The target is a fungal AP complex subunit sigma.

Target sequence: MIHAVIIFNTSGVPRLTKFYTPIHRSSQALVRRIYSLISTRTGGLCNFLDAPELEDFLGQKDEGEKLRVVYRSYATLHFVFVVDSAESELGILDLIQACY

Starting nanobody, numbered sequentially along the chain: QVQLVESGGGLVQPRGSLRLSCAASGFTFPIIISSWYRQAPGKEREMVSTILGSGSSKNYSDSVKGRFTISRDNAKNTVYLHMNSLKPEDTAVYYCNALGIGEDPWGQGTQVTVSS

A model of the two together, with the target as the first chain:
Amino acid sequence: MIHAVIIFNTSGVPRLTKFYTPIHRSSQALVRRIYSLISTRTGGLCNFLDAPELEDFLGQKDEGEKLRVVYRSYATLHFVFVVDSAESELGILDLIQACY
Amino acid sequence: QVQLVESGGGLVQPRGSLRLSCAASGFTFPIIISSWYRQAPGKEREMVSTILGSGSSKNYSDSVKGRFTISRDNAKNTVYLHMNSLKPEDTAVYYCNALGIGEDPWGQGTQVTVSS
Repeated sequence: MIHAVIIFNTSGVPRLTKFYTPIHRSSQALVRRIYSLISTRTGGLCNFLDAPELEDFLGQKDEGEKLRVVYRSYATLHFVFVVDSAESELGILDLIQACY
Repeated sequence: QVQLVESGGGLVQPRGSLRLSCAASGFTFPIIISSWYRQAPGKEREMVSTILGSGSSKNYSDSVKGRFTISRDNAKNTVYLHMNSLKPEDTAVYYCNALGIGEDPWGQGTQVTVSS
């Protein structure tokens, strides 16, 4: 399942934030956390990562559901999907590329 | 100029079926995710179903799983909600939403009423 879609610029200003599961904390705090996860990654790293710290923000707290961040940067925008194990990371990356 | 137009709502008896349509126009970039939401009287709007713009990765709320099916016709830029085994608790205004780059429009809604 896709839990969230976030688009922000290189400065971390959100252009779009959309939630598909309940959010348990501030959406601004979630966006800042995601931006810090992505902005510190070097360009040679994979476009997806495990993000257990986001479990405090999204989804059912008592399920132990594993969240991943799938992202891609095009021009000045970061396209970010927060997903669970039911989603194909390659399928999400292909979708992002088709949107660009 | 971005526009979503829902259609297909109406009166139906319990265990009946309806197909809702959401026609999209005016998008500059491809739609990322299409969604159906509903709002019953006195309740908050709730997510019903989502579909990726590719037509893959479909999700349903627990209340509609196994009864509703979301689909997409990319040639018509239209998203459908096939509703089967309808119950009185499905009575609501149904809204479509389309998420694009810089755009998150909603339709005006279409009324679905399930009564004996």

All structures and effects on binding described here come from computation, and none from measurement.

## Mutant 1: I101A

I101, in the binder's CDR3, rests against target F79 and C99. I101A scores level with the starting design, which remains the incumbent. Alanine keeps F79 and loses C99, so the extra reach of isoleucine seems to add little.

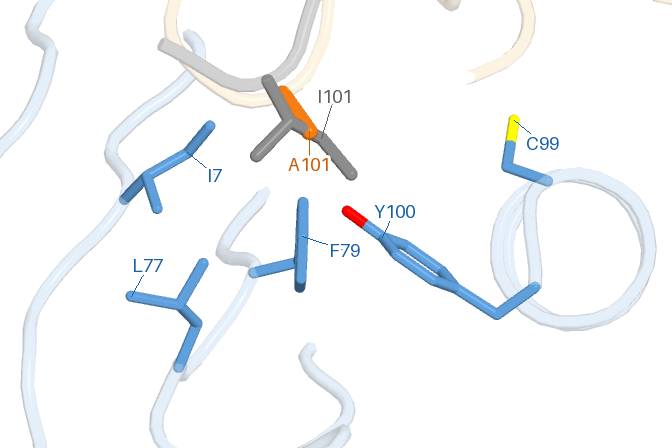
I101A near target F79 and C99, with the old side chain gray, the new one orange and target residues blue. Each close-up shows one of several predicted models, with close polar atoms joined by dashes; the text counts only contacts that most of the models share.

## Mutant 2: S35F, E103A

Binder S35 in CDR1 grazes target Y20, while E103 in CDR3 has no consistent partner. The double mutant ranks far worse and is dropped. It cannot be placed reliably on the target. Phenylalanine may be too large beside Y20, but the two mutations are not separated.

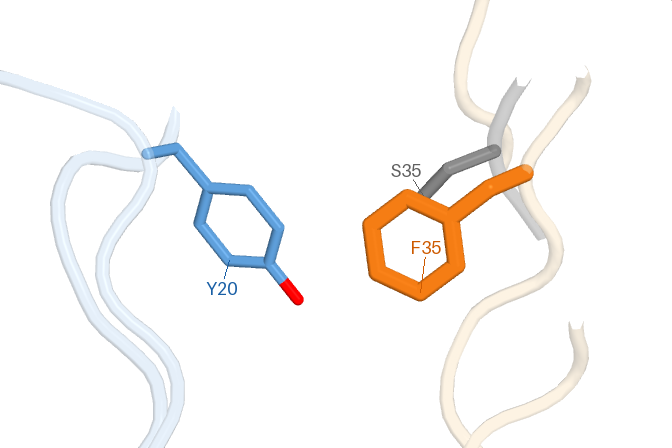
S35F beside target Y20.

## Mutant 3: N97Q

N97 in CDR3 hydrogen-bonds to target K18. With N97Q, predicted affinity decreases, and the incumbent stays. The modelled binding mode becomes uncertain. Glutamine offers the same amide on a longer arm, which suggests that reach matters at this lysine.

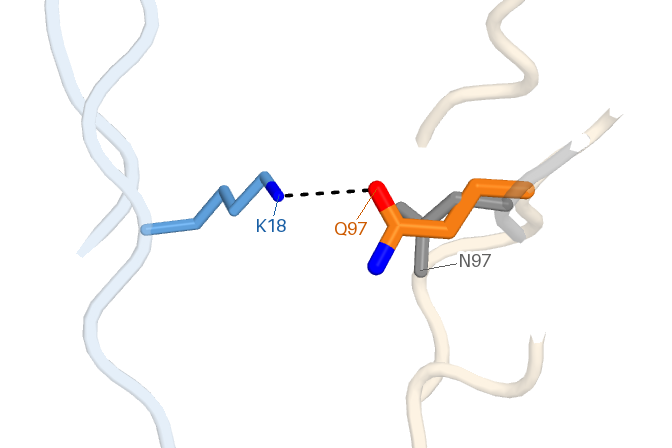
N97Q beside target K18.

## Mutant 4: I32L

I32 in CDR1 lies against target F81 and C99. I32L scores above the incumbent and replaces it. Leucine keeps C99 and trades F81 for target L95. The two side chains are the same size, so branching farther from the backbone probably suits this hydrophobic helix face.

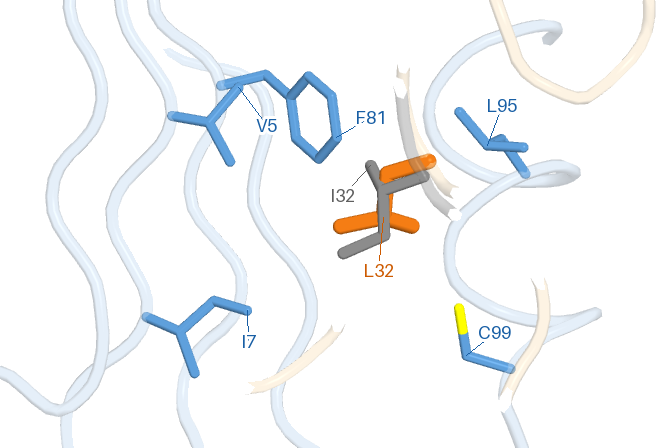
I32L among target F81, L95 and C99.

## Mutant 5: I33Y, L52H

Binder I33 in CDR1 contacts target I2 and Y20, and L52 in CDR2 also meets I2. Together, the mutations are predicted to destabilize the complex greatly and are discarded. No dependable binding mode emerges. Both put a ring with polar atoms where an aliphatic side chain met a nonpolar surface, and either could be responsible.

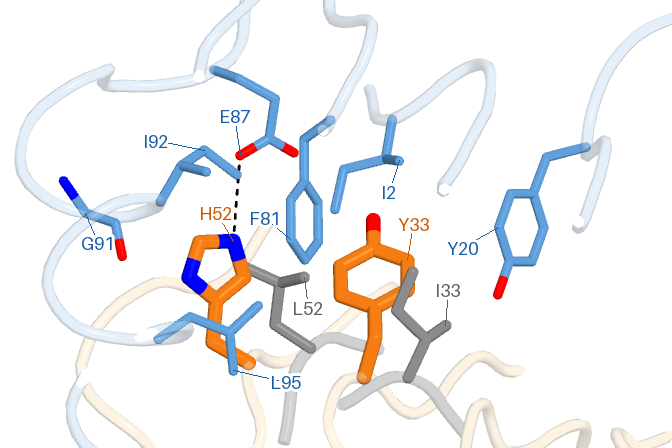
I33Y and L52H near target I2, Y20 and L95.

## Mutant 6: G53F

G53 in CDR2 only brushes target L95. G53F ranks worse, leaving the incumbent in place. The ring does settle against L95, so contacts alone do not explain the loss. The loop may need glycine's backbone freedom.

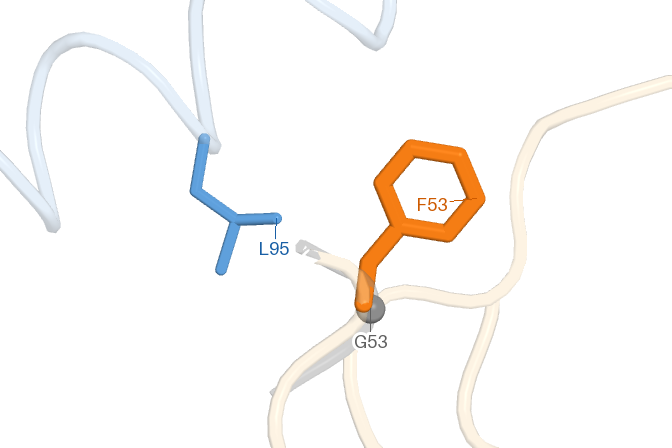
G53F beside target L95.

## Mutant 7: S34Y, I101P

Binder S34 in CDR1 makes no lasting contact, and I101 touches target F79 and C99. Predicted affinity is essentially unchanged, so neither mutation is kept. Y34 finds no partner, P101 retains both of isoleucine's, and binder L32 picks up target F81. Position 101 again appears to accept a smaller nonpolar residue.

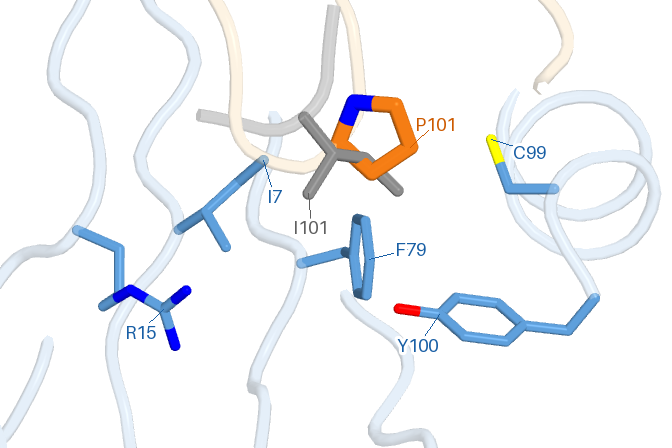
I101P near target F79 and C99.

## Mutant 8: S54T, G102Y

S54 in CDR2 skims target L95, while G102 in CDR3 has no regular contact. The pair is predicted to stabilize the complex, and this mutant becomes the incumbent. T54 now sits against L95, and Y102 reaches target L77. Threonine's methyl and tyrosine's ring each plausibly cover more nonpolar surface, though their contributions cannot be told apart.

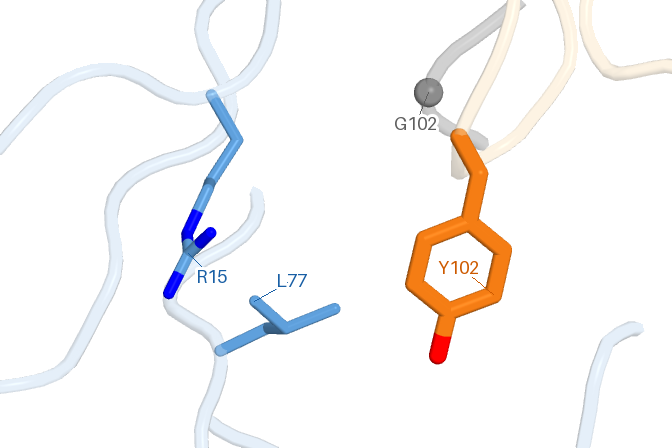
G102Y near target R15 and L77.

## Mutant 9: L52Y, G53L

In CDR2, L52 spans target I2 and L95, and G53 lightly contacts L95. This mutant scores far below the incumbent and is set aside. Its position on the target is unresolved. Two enlarged neighbours may crowd the helix, and losing glycine could contribute, as with G53F.

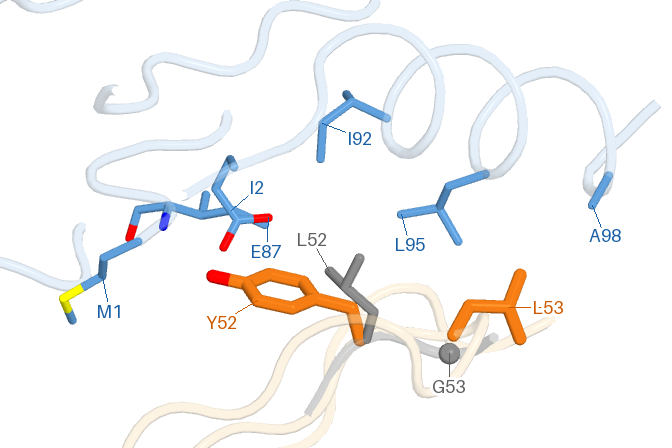
L52Y and G53L, laid onto the earlier design's pose, near target I2, I92 and L95.

## Mutant 10: I31P

I31 in CDR1 has no persistent contact with the target. I31P ranks better and is carried forward. Proline itself only grazes target C99, but its surroundings shift: binder F29 gains target C99 and Y100, binder L32 gains F81, and binder I101 loses C99. The benefit is probably indirect, with proline restraining CDR1 in a shape that presents its hydrophobic neighbours well.

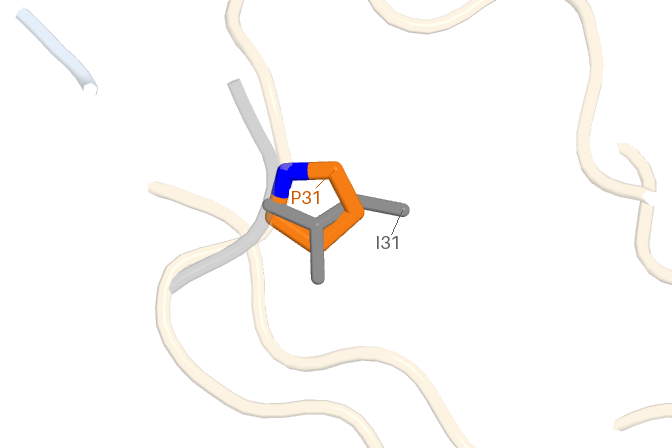
I31P, with no target residue close enough to be drawn.

## Mutant 11: S34Y

Binder S34, which has no stable partner, is now mutated alone. S34Y scores on a par with the incumbent and is not adopted. Tyrosine also stays clear of the target, which likely explains the indifference. Binder I101 gains target I7 without apparent benefit.

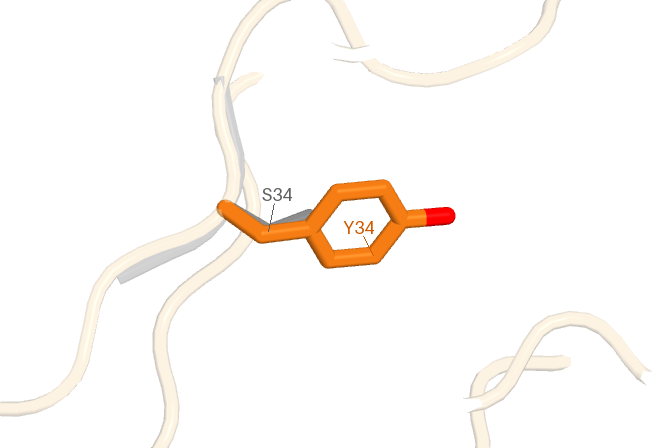
S34Y, with no target residue near enough to show.

## Mutant 12: L99W, D104G

In CDR3, L99 nestles among target V5, L16 and K18, while D104 lies along K18 and forms a salt bridge with it. Predicted affinity decreases sharply, and the incumbent holds. The model finds no reliable arrangement for the complex. Tryptophan may overfill the leucine's site, and glycine removes the charge pair while loosening the backbone. Their shares of the loss are unknown.

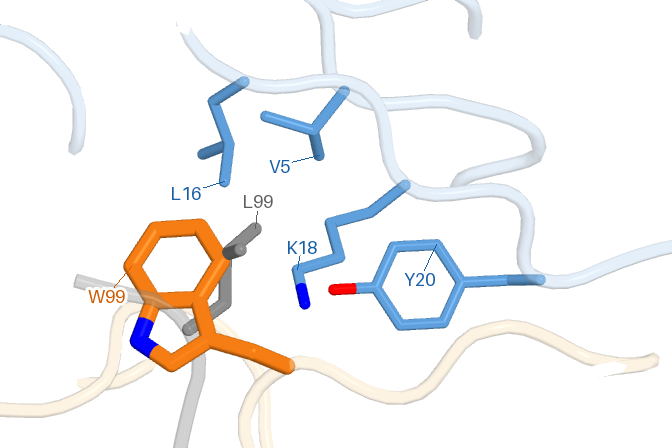
L99W among target V5, L16, K18 and Y20.

## Mutant 13: T50S, L52I

In CDR2, T50 contacts target Y20, and L52 contacts I2 and L95. The mutant ranks about even with the incumbent, which is retained. S50 lets go of Y20, and I52 keeps only L95. The lost contacts may be minor, and isoleucine preserves the aliphatic character that histidine and tyrosine lack.

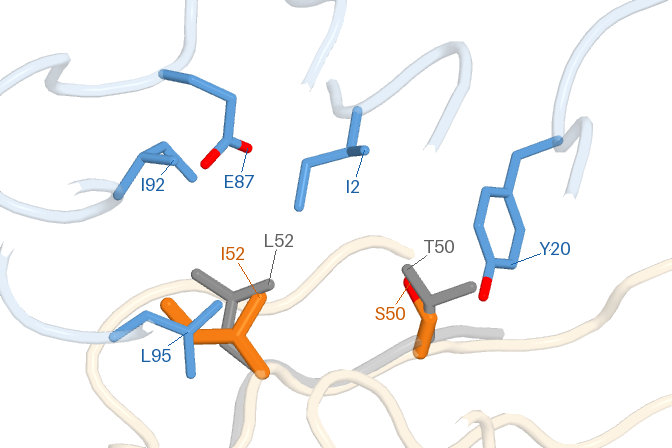
T50S and L52I near target I2, Y20 and L95.

## Mutant 14: D104N

Binder D104 pairs its charge with target K18 and lies against that side chain. D104N leaves predicted affinity about where it was and is not kept. Asparagine makes only light contact with target L16 and K18. The salt bridge therefore looks dispensable, and its loss alone is unlikely to explain mutant 12.

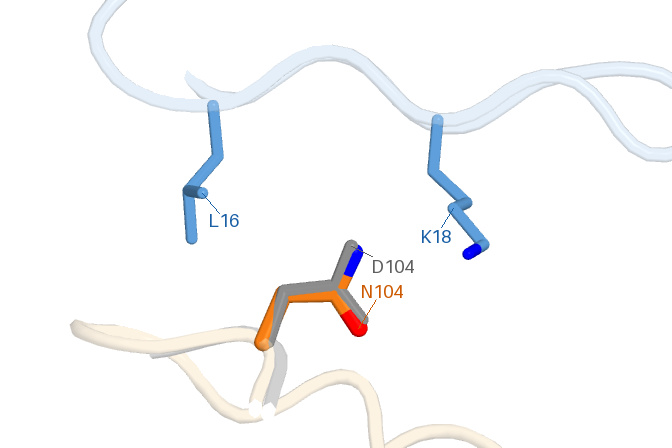
D104N near target L16 and K18.

## Mutant 15: S35V, Y102R

Binder S35 is in marginal contact with target Y20, and Y102 now leans on target R15. The combination is predicted to destabilize the complex strongly, so the incumbent stands. R102 brings a positive charge close to R15. V35 and binder M47 engage Y20, while binder T50 loses Y20 and binder P30 loses target C99. Repulsion is a plausible cause, but so is the rearrangement around Y20, since both mutants that enlarge S35 fare badly.

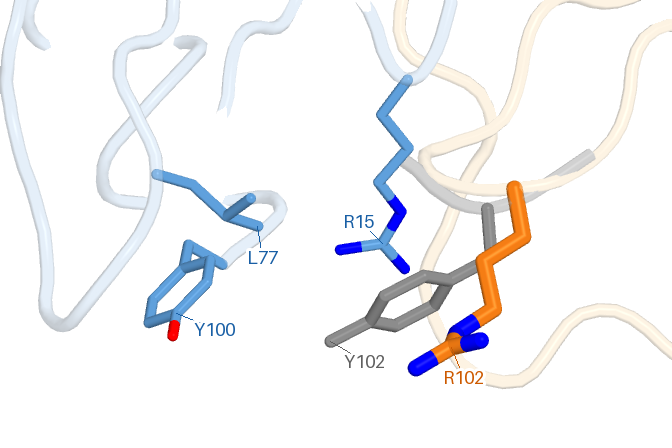
Y102R near target R15, L77 and Y100.

## Mutant 16: G53E, G100D

Binder G53 sits at the edge of target L95, and G100 in CDR3 brushes target I7 and L16. The mutant ranks far worse and is not taken forward. E53 grazes target L95 and A98, and D100 grazes only L16. Binder P30 and L32 lose target C99 and F81, respectively. Carboxylates are costly to shield from water beside nonpolar residues, and replacing the glycines may also distort the loops. Neither mutation is tested alone.

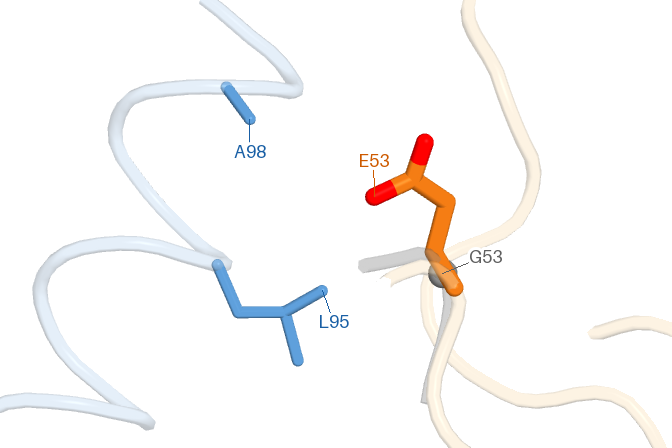
G53E near target L95 and A98.

## Mutant 17: L99N

Binder L99 fits against target V5, L16 and K18. L99N scores far below the incumbent and is dropped. No trustworthy binding mode remains. Asparagine is similar to leucine in shape but polar, so this strand surface probably needs a hydrophobic partner. Together with the tryptophan mutant, this suggests that size may matter too.

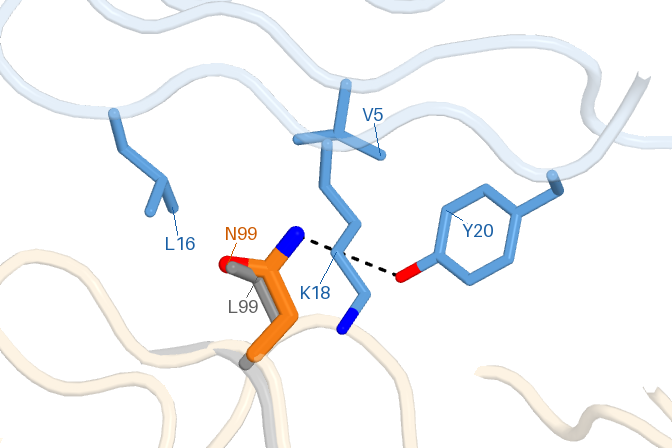
L99N among target V5, L16, K18 and Y20.

## The final design

The best design is mutant 10, which carries I31P, I32L, S54T and G102Y. It ranks far better than the start, and its predicted interface is moderately confident.

Final sequence: QVQLVESGGGLVQPRGSLRLSCAASGFTFPPLISSWYRQAPGKEREMVSTILGTGSSKNYSDSVKGRFTISRDNAKNTVYLHMNSLKPEDTAVYYCNALGIYEDPWGQGTQVTVSS

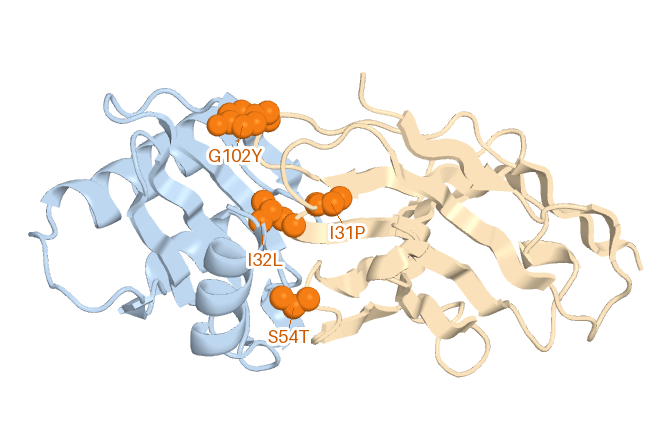
The final complex, with the target pale blue, the binder pale orange and side chains that differ from the start as orange spheres.

## What this target wants

The predictions favor a largely hydrophobic interface with closely fitted side chains. In CDR3, they favor leucine at binder position 99, against target V5, L16 and K18, and the short amide of N97 for hydrogen bonding to K18. In CDR1, they favor L32 against target F81 and C99, with P31 apparently helping binder F29 and P30 cover the target's C-terminal end.

Binder I33 and an aliphatic residue at 52 cover target I2, Y20 and L95, and glycine is preferred at 53. T54 against target L95 and Y102 against target R15 are favored as a pair. Binder S57 hydrogen-bonds to target E87 and N59 touches target M1, but neither is tested. Binder positions 34 and 101 tolerate the changes tried, as does 50 alongside L52I, and 104 does not need its charge.

The predictions disfavor a polar residue at binder position 99, a longer amide at 97 and phenylalanine at 53. On weaker evidence from double mutants, they also argue against rings at 33 and 52, tryptophan at 99, larger residues at 35, acids at 53 and 100, and a positive charge facing target R15.